Q: The target is a LAGLIDADG homing endonuclease domain-containing protein from Blattabacterium, possibly a single domain of it: MKKKFIQKFQINWNKVILYIRNHFYIEGEIDLIGIIYLIGIQELGKGKNIFLNREDKINILHISICRILEPFGYYRFIGRDREGWPHYLLKKDLPFLNKEEQSFLIKKAIIRYMSEENILEDIQKS

The starting design is a 73-residue minibinder: MIDPNLLSLVKQALEFFDVSLALEEEVRKRGITTEEELRAAAEEVKEKSKKDGQEYQASDDQLTFIYHFVIKQ

Here is the predicted structure of the unmutated complex.
């Protein structure tokens, strides 16, 4: 992996972290699972019901993973059910990934997601 | 649902959610409003979970998440 690519990745990941800190007024560190969960909450669109049960949290995690991996060809959005929950079809199996490879894929997917939403552009201009 | 080839991420998330659920229950029951109260509850949850053969230990990152998105909103 080229040094320029790694540096660009790190710069973009730091922008994601900075955006979330500023948008949510967070002063501490931010857990990756927490970020993934927030994306799922945004995609569900049901507002800020933070006291969700375990099954809902698992479904929200699933929604987030599907959404951020869709541009990479792994999933395809197929519609929302009557309750507003988005549904995805698995289109391509993920290869076996070790812990570090999974983390890198997920962070890369989050960076792309934030770029699509024009979030990273706002951070750059500030 | 989630692709089984992401097992490490899934395992981390399930552990995160189990700890989060235990802490959120304490926040609701005790009316926790400060980070100091949350951290104290986290130690109690950790010690109680050991009696059940588990170890629900919230990291600093997780406590930051819970404080800002569950308590403070």
């Amino acid at each position: 992996m080229k040094k320029k690519f790694i540096q660009k990745f790190q710069i973009n990941w730091n922008k994601v972290i900075l955006y979330i800190r500023n948008h949510f007024y967070i002063e501490g560190e931010i857990d990756l699972i927490g970020i993934i969960y927030l994306i799922g909450i945004q995609e569900l669109g049901k507002g800020k019901n933070i006291f969700l049960n375990r099954e809902d949290k698992i479904n929200i995690l699933h929604i987030s993973i599907c959404r951020i991996l869709e541009p990479f060809g792994y999933y395809r959005f197929i519609g929302r059910d009557r309750e507003g929950w988005p549904h995805y079809l698995l289109k391509k199996d993920l290869p076996f990934l070790n812990k570090e490879e999974q983390s890198f894929l997920i962070k890369k997917a989050i960076i792309r997601y934030m770029s699509e939403e024009n979030i990273l552009e706002d951070i750059q201009k500030s | 649902m989630i692709d089984p080839n992401l097992l490490s991420l899934v395992k981390q998330a399930l552990e995160f959610f189990d700890v989060s659920l235990a802490l959120e229950e304490e926040v609701r029951k005790r009316g926790i409003t400060t980070e100091e109260e949350l951290r104290a509850a986290a130690e109690e949850v950790k010690e109680k979970s050991k009696k059940d053969g588990q170890e629900y230990q919230a990291s600093d990152d997780q406590l930051t998440f819970i404080y800002h998105f569950v308590i403070k909103q």

How does it sit on the target?

A: The structures are models, and every effect on binding comes from calculation, not experiment. The binder's N-terminal loop lies along target H62 and L94. Helix 1 sets L9, A13 and F17 against a hydrophobic surface that includes target I33, I36, I58 and L61, while its D18 and E24 form salt bridges with target R54 and K57. Helix 3 covers target I26, G34 and L38.

Q: With that as the template, how does binder substitution F69L affect complex formation?

A: Complex formation is predicted to be favoured, and this mutant becomes the template. In helix 3, phenylalanine touches target F24, I26 and L38, whereas leucine meets Y37 and L38. Binder S59 and D61 also gain hydrogen bonds to target D31, so the smaller side chain may let the helix settle differently.

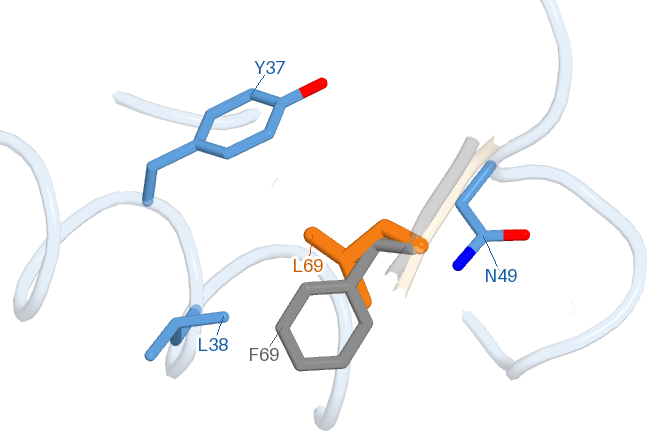
F69L near target Y37, L38 and N49, with the old binder laid onto the new pose, the old side chain gray, the new orange and target residues blue. These views use one predicted model apiece and draw its polar contacts as dashes; the text counts only contacts that most of the models share.

Q: Could E24K boost affinity for the target?

A: No, it is predicted to reduce binding sharply, so E24 stays. This helix 1 glutamate rests on target F51 and pairs with K57. Lysine would bring like charges together, which may be why the mutant cannot be placed reliably on the target.

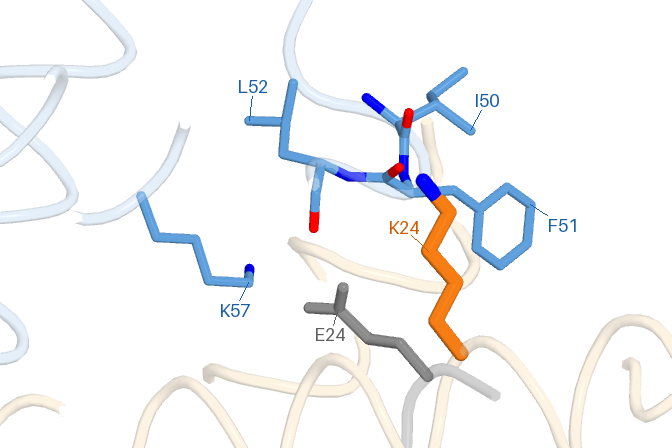
E24K laid onto the earlier pose, beside target I50, F51, L52 and K57.

Q: Is binding enhanced by M1G?

A: No, predicted binding is greatly diminished, and M1 is retained. The template's first residue only grazes target H62, yet the glycine mutant has no dependable bound arrangement. So faint a contact does not explain the loss.

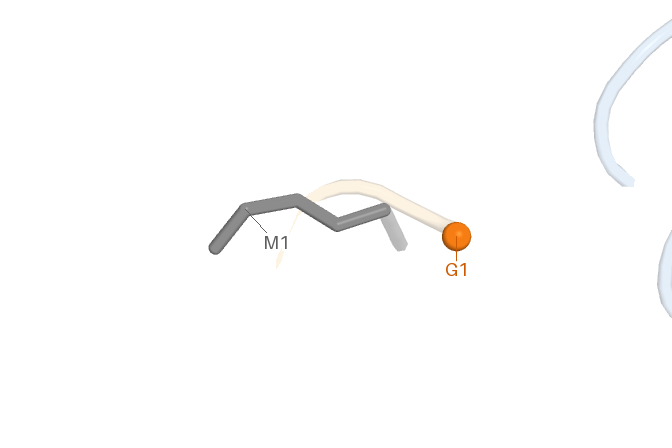
M1G, with no target residue close enough to be drawn.

Q: What is the net effect of D18Y?

A: A large net loss in computed binding, leaving the template unchanged. Aspartate in helix 1 forms a salt bridge with target R54, and with tyrosine no convincing complex emerges. A bulky, neutral ring presumably cannot replace that charge pairing.

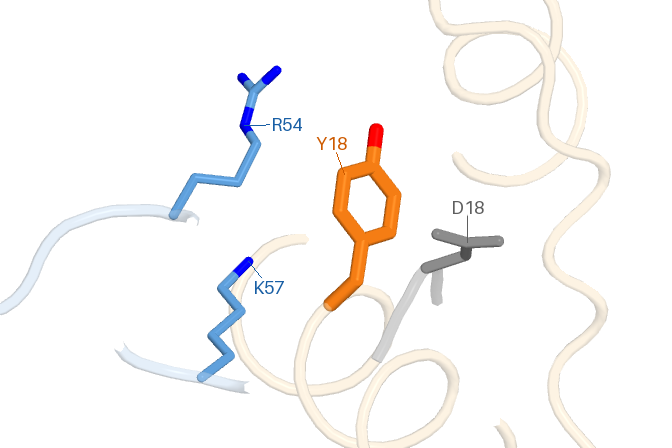
D18Y beside target R54 and K57.

Q: What does L69N do to complex formation?

A: It is predicted to be strongly disfavoured, so leucine stays. L69 lies against target Y37 and L38, while the asparagine mutant's placement is uncertain. A small polar amide is probably a poor partner for these greasy side chains.

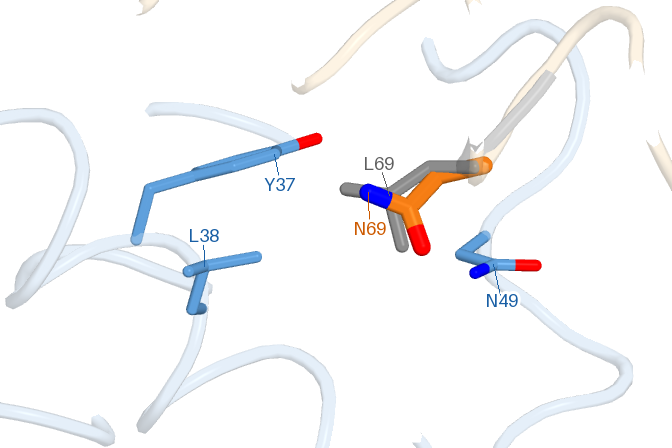
L69N laid onto the earlier pose, near target Y37, L38 and N49.

Q: Could L21D strengthen binding?

A: No, it is expected to weaken binding and is not kept. Leucine in helix 1 leans on target N53, R54 and K57. Aspartate makes salt bridges with the latter two, but binder A13 and L14 lose contact with target L61 and I58. The new charge pairs apparently fail to repay the lost packing.

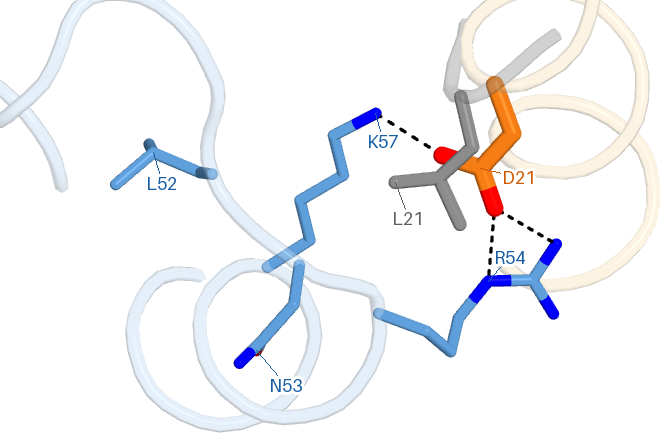
L21D among target L52, N53, R54 and K57.

Q: Does the L9M mutant show enhanced binding?

A: No, modelled binding is essentially unaltered, and L9 remains. Early in helix 1, leucine reaches target I33, I36, I65 and I106. Methionine keeps only I36 and I106, while binder S8 gains a hydrogen bond to target Q102. The site seems to tolerate another flexible hydrophobic residue.

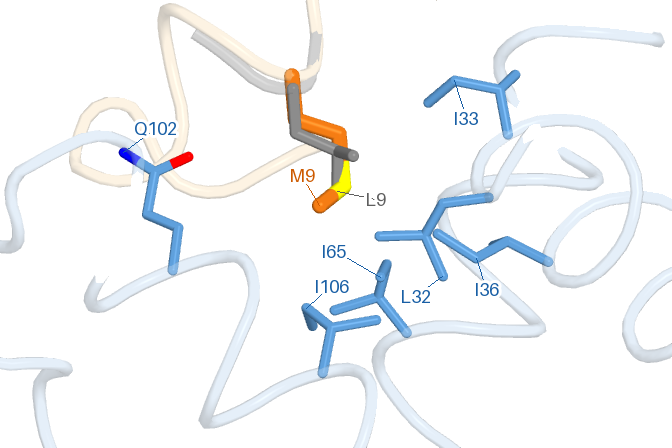
L9M amid target I33, I36, I65 and I106.

Q: What is the net result of altering the template with L7N?

A: A large net gain in predicted binding, making this the new template. Leucine at the start of helix 1 hardly reaches target Q102, whereas asparagine hydrogen-bonds to it. The backbones of binder S8 and L9 gain bonds to Q102 too. An amide can both donate and accept hydrogen bonds, and here it may organise a small network.

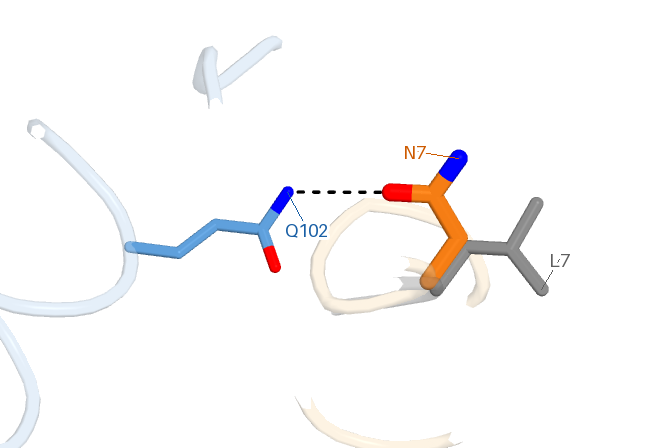
L7N beside target Q102.

Q: What is the prediction for complex formation with F65L?

A: It is predicted to be favoured, and the substitution is carried forward. The helix 3 phenylalanine spans target I20, F24, I26, G34 and L38, while leucine touches just the last two. However, binder S59 now meets target E29, and binder D60 forms a backbone hydrogen bond with it. Less bulk may let the start of the helix seat more closely.

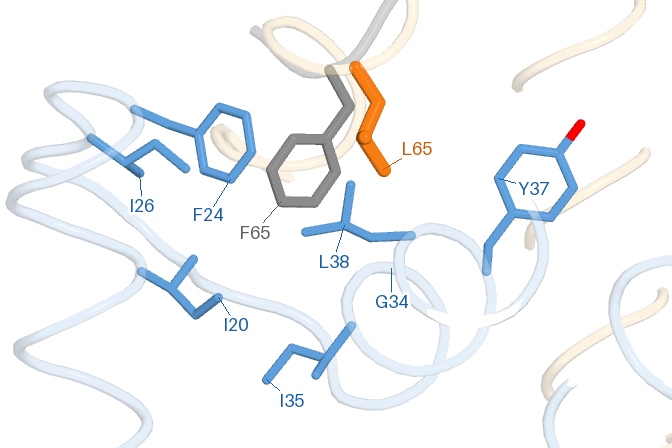
F65L among target I20, F24, I26, G34 and L38.

Q: Could D60E raise affinity?

A: No, it lowers predicted affinity, so D60 stays. At the start of helix 3, aspartate nestles against target G28 and hydrogen-bonds to its backbone, while the main chain bonds to target E29. Glutamate holds no consistent contact. The charge is the same, so the extra length may be what disturbs the fit.

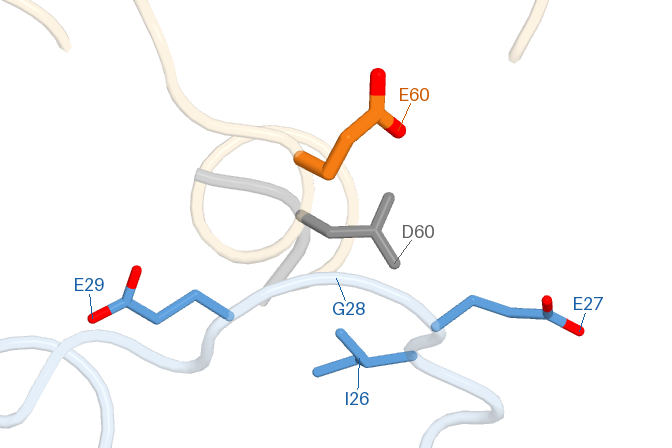
D60E beside target I26, E27, G28 and E29.

Q: Is binding enhanced by D61L?

A: Yes, it is enhanced in the prediction, and this mutant becomes the template. The helix 3 aspartate touches target I30 and D31, bonding to the latter's backbone. Leucine keeps a main-chain bond to target E29 and fits against I26, I30, G34 and I35. It plausibly helps both by covering hydrophobic surface and by removing a negative charge near two target acids.

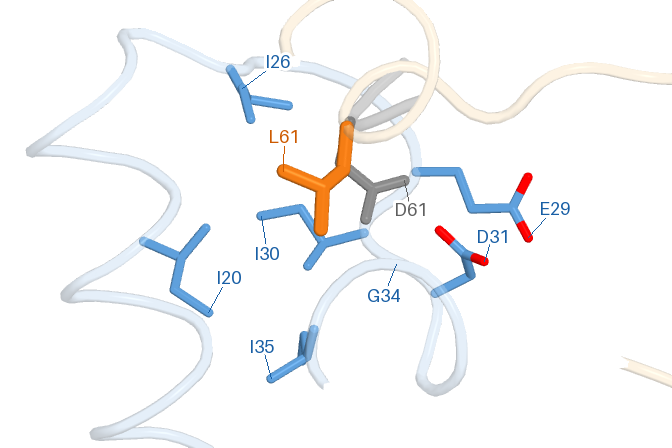
D61L among target I26, E29, I30, D31, G34 and I35.

Q: What is the net effect of restoring phenylalanine with L69F?

A: No net effect is predicted, and leucine stays. L69 now touches target I41. Phenylalanine adds target L38 and I123 and a backbone hydrogen bond with N49, without evident benefit. Leucine's earlier advantage seems to depend on its surroundings, which now include different residues at binder positions 61 and 65.

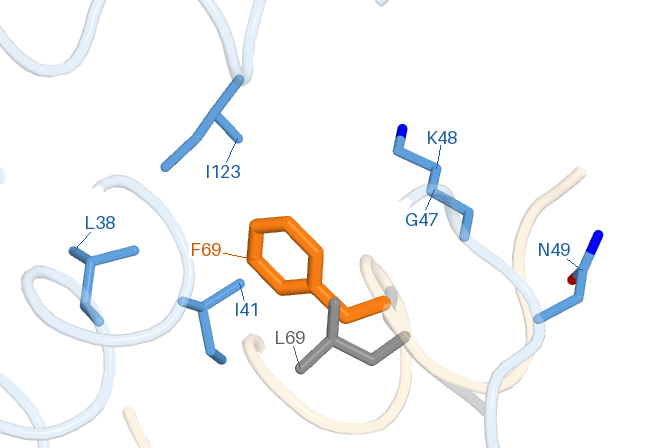
L69F near target L38, I41, N49 and I123.

Q: How does complex formation respond to L61I in the binder?

A: It is predicted to be about the same, so the template keeps leucine. Both isomers contact target I26, I30, G34 and I35 and make the backbone bond with E29. Hydrophobic character appears to matter more here than where the side chain branches.

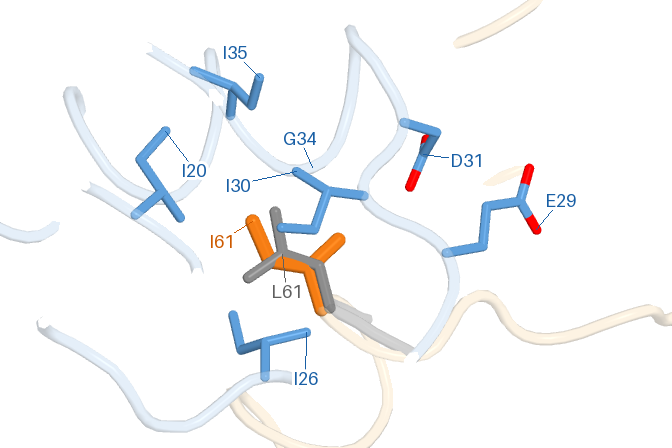
L61I among target I26, E29, I30, G34 and I35.

Q: Could D60L boost binding?

A: No, binding is expected to stay level, and D60 remains. Leucine gives up aspartate's hydrogen bonds to target G28 and E29, but still touches G28 and adds I26. That packing may compensate, something glutamate does not manage in the earlier template.

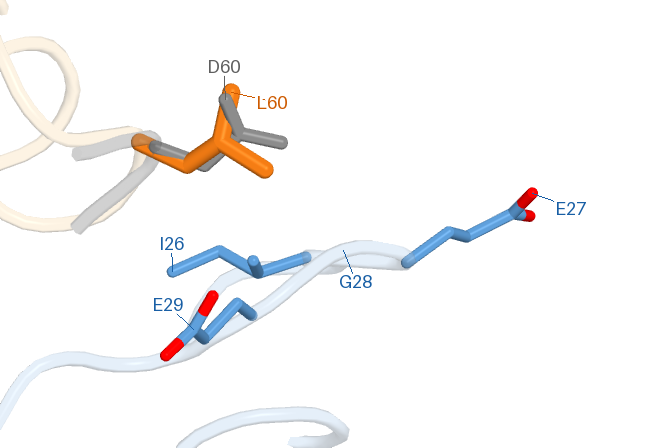
D60L beside target I26, E27, G28 and E29.

Q: Does E24V enhance binding?

A: No, computed binding is greatly diminished, and the substitution is dropped. Valine preserves the contact with target F51 but loses the salt bridge to K57, and binder L14 and L21 lose packing on target I58 and R54. Together with E24K, this suggests that the negative charge is what counts.

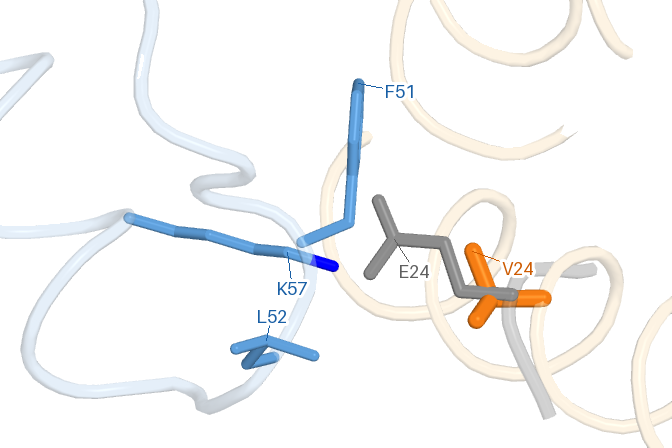
E24V near target F51, L52 and K57.

Q: What net change comes with L69Y?

A: Essentially none in predicted binding, so the template stands. Tyrosine keeps leucine's contact with target I41, adds L38, and forms hydrogen bonds with Q42 and, through its backbone, N49. Unlike asparagine, it carries its polar group on a large hydrophobic ring, which may be why it is tolerated.

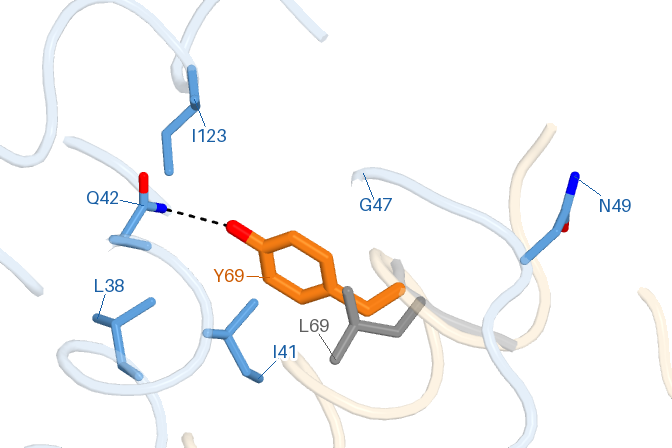
L69Y near target L38, I41, Q42 and N49.

Q: What does F17L mean for complex formation?

A: It is predicted to leave it largely unaffected, and F17 is retained. In the middle of helix 1, leucine loses the ring's contact with target Y37 but still reaches target K57, I58 and L61. Aromaticity seems dispensable there.

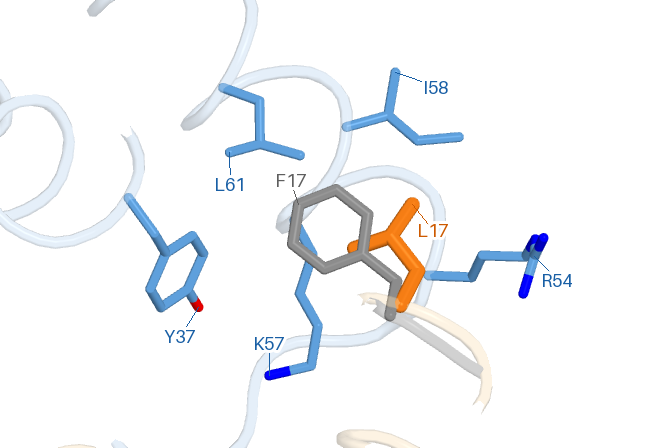
F17L among target Y37, K57, I58 and L61.

Q: Could L61Q in the binder increase affinity?

A: No, modelled affinity falls steeply, so leucine stays. Glutamine touches target I26, I30 and D31 and bonds to the D31 backbone, but loses G34, I35 and the main-chain bond with E29. Binder S59 also loses its hydrogen bond to target D31. As with aspartate, a polar group seems ill suited to this patch.

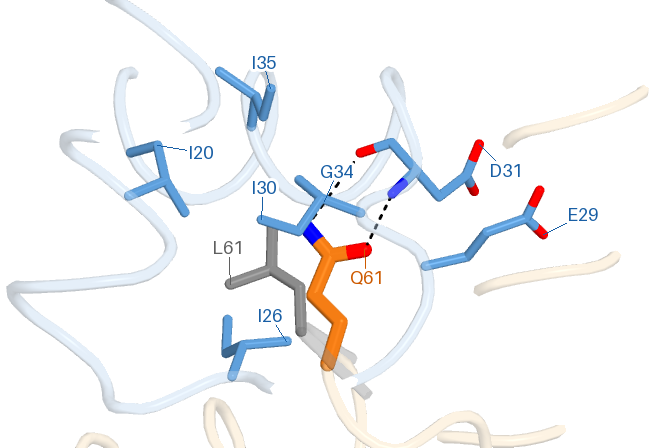
L61Q among target I26, E29, I30, D31, G34 and I35.

Q: Which design ranks best overall?

A: The one carrying L7N, D61L, F65L and F69L, which has a confidently modelled interface and is predicted to bind far better than the start: MIDPNLNSLVKQALEFFDVSLALEEEVRKRGITTEEELRAAAEEVKEKSKKDGQEYQASDLQLTLIYHLVIKQ

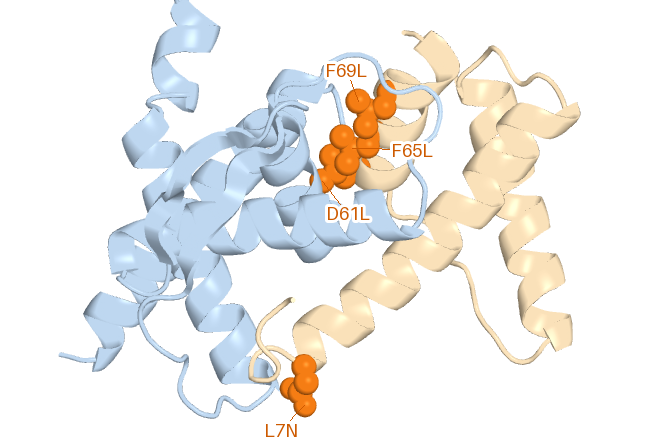
The whole final complex, with the target pale blue, the binder pale orange and side chains that differ from the start as orange spheres.

Q: What does this target want from a binder?

A: The predictions favour hydrophobic packing flanked by specific polar partners. On helix 1, that means asparagine at 7 for target Q102, acids at 18 and 24 for target R54 and K57, and hydrophobic residues at 9, 17 and 21. On helix 3, they favour leucine or isoleucine at 61, leucine over phenylalanine at 65, and leucine or, with the final neighbours, an aromatic ring at 69. Position 60 accepts aspartate or leucine.

They disfavour removing either helix 1 acid, placing aspartate or glutamine at 61, and introducing asparagine at 69, aspartate at 21 or glutamate at 60. Glycine at position 1 is also predicted to be costly, though the contacts do not show why.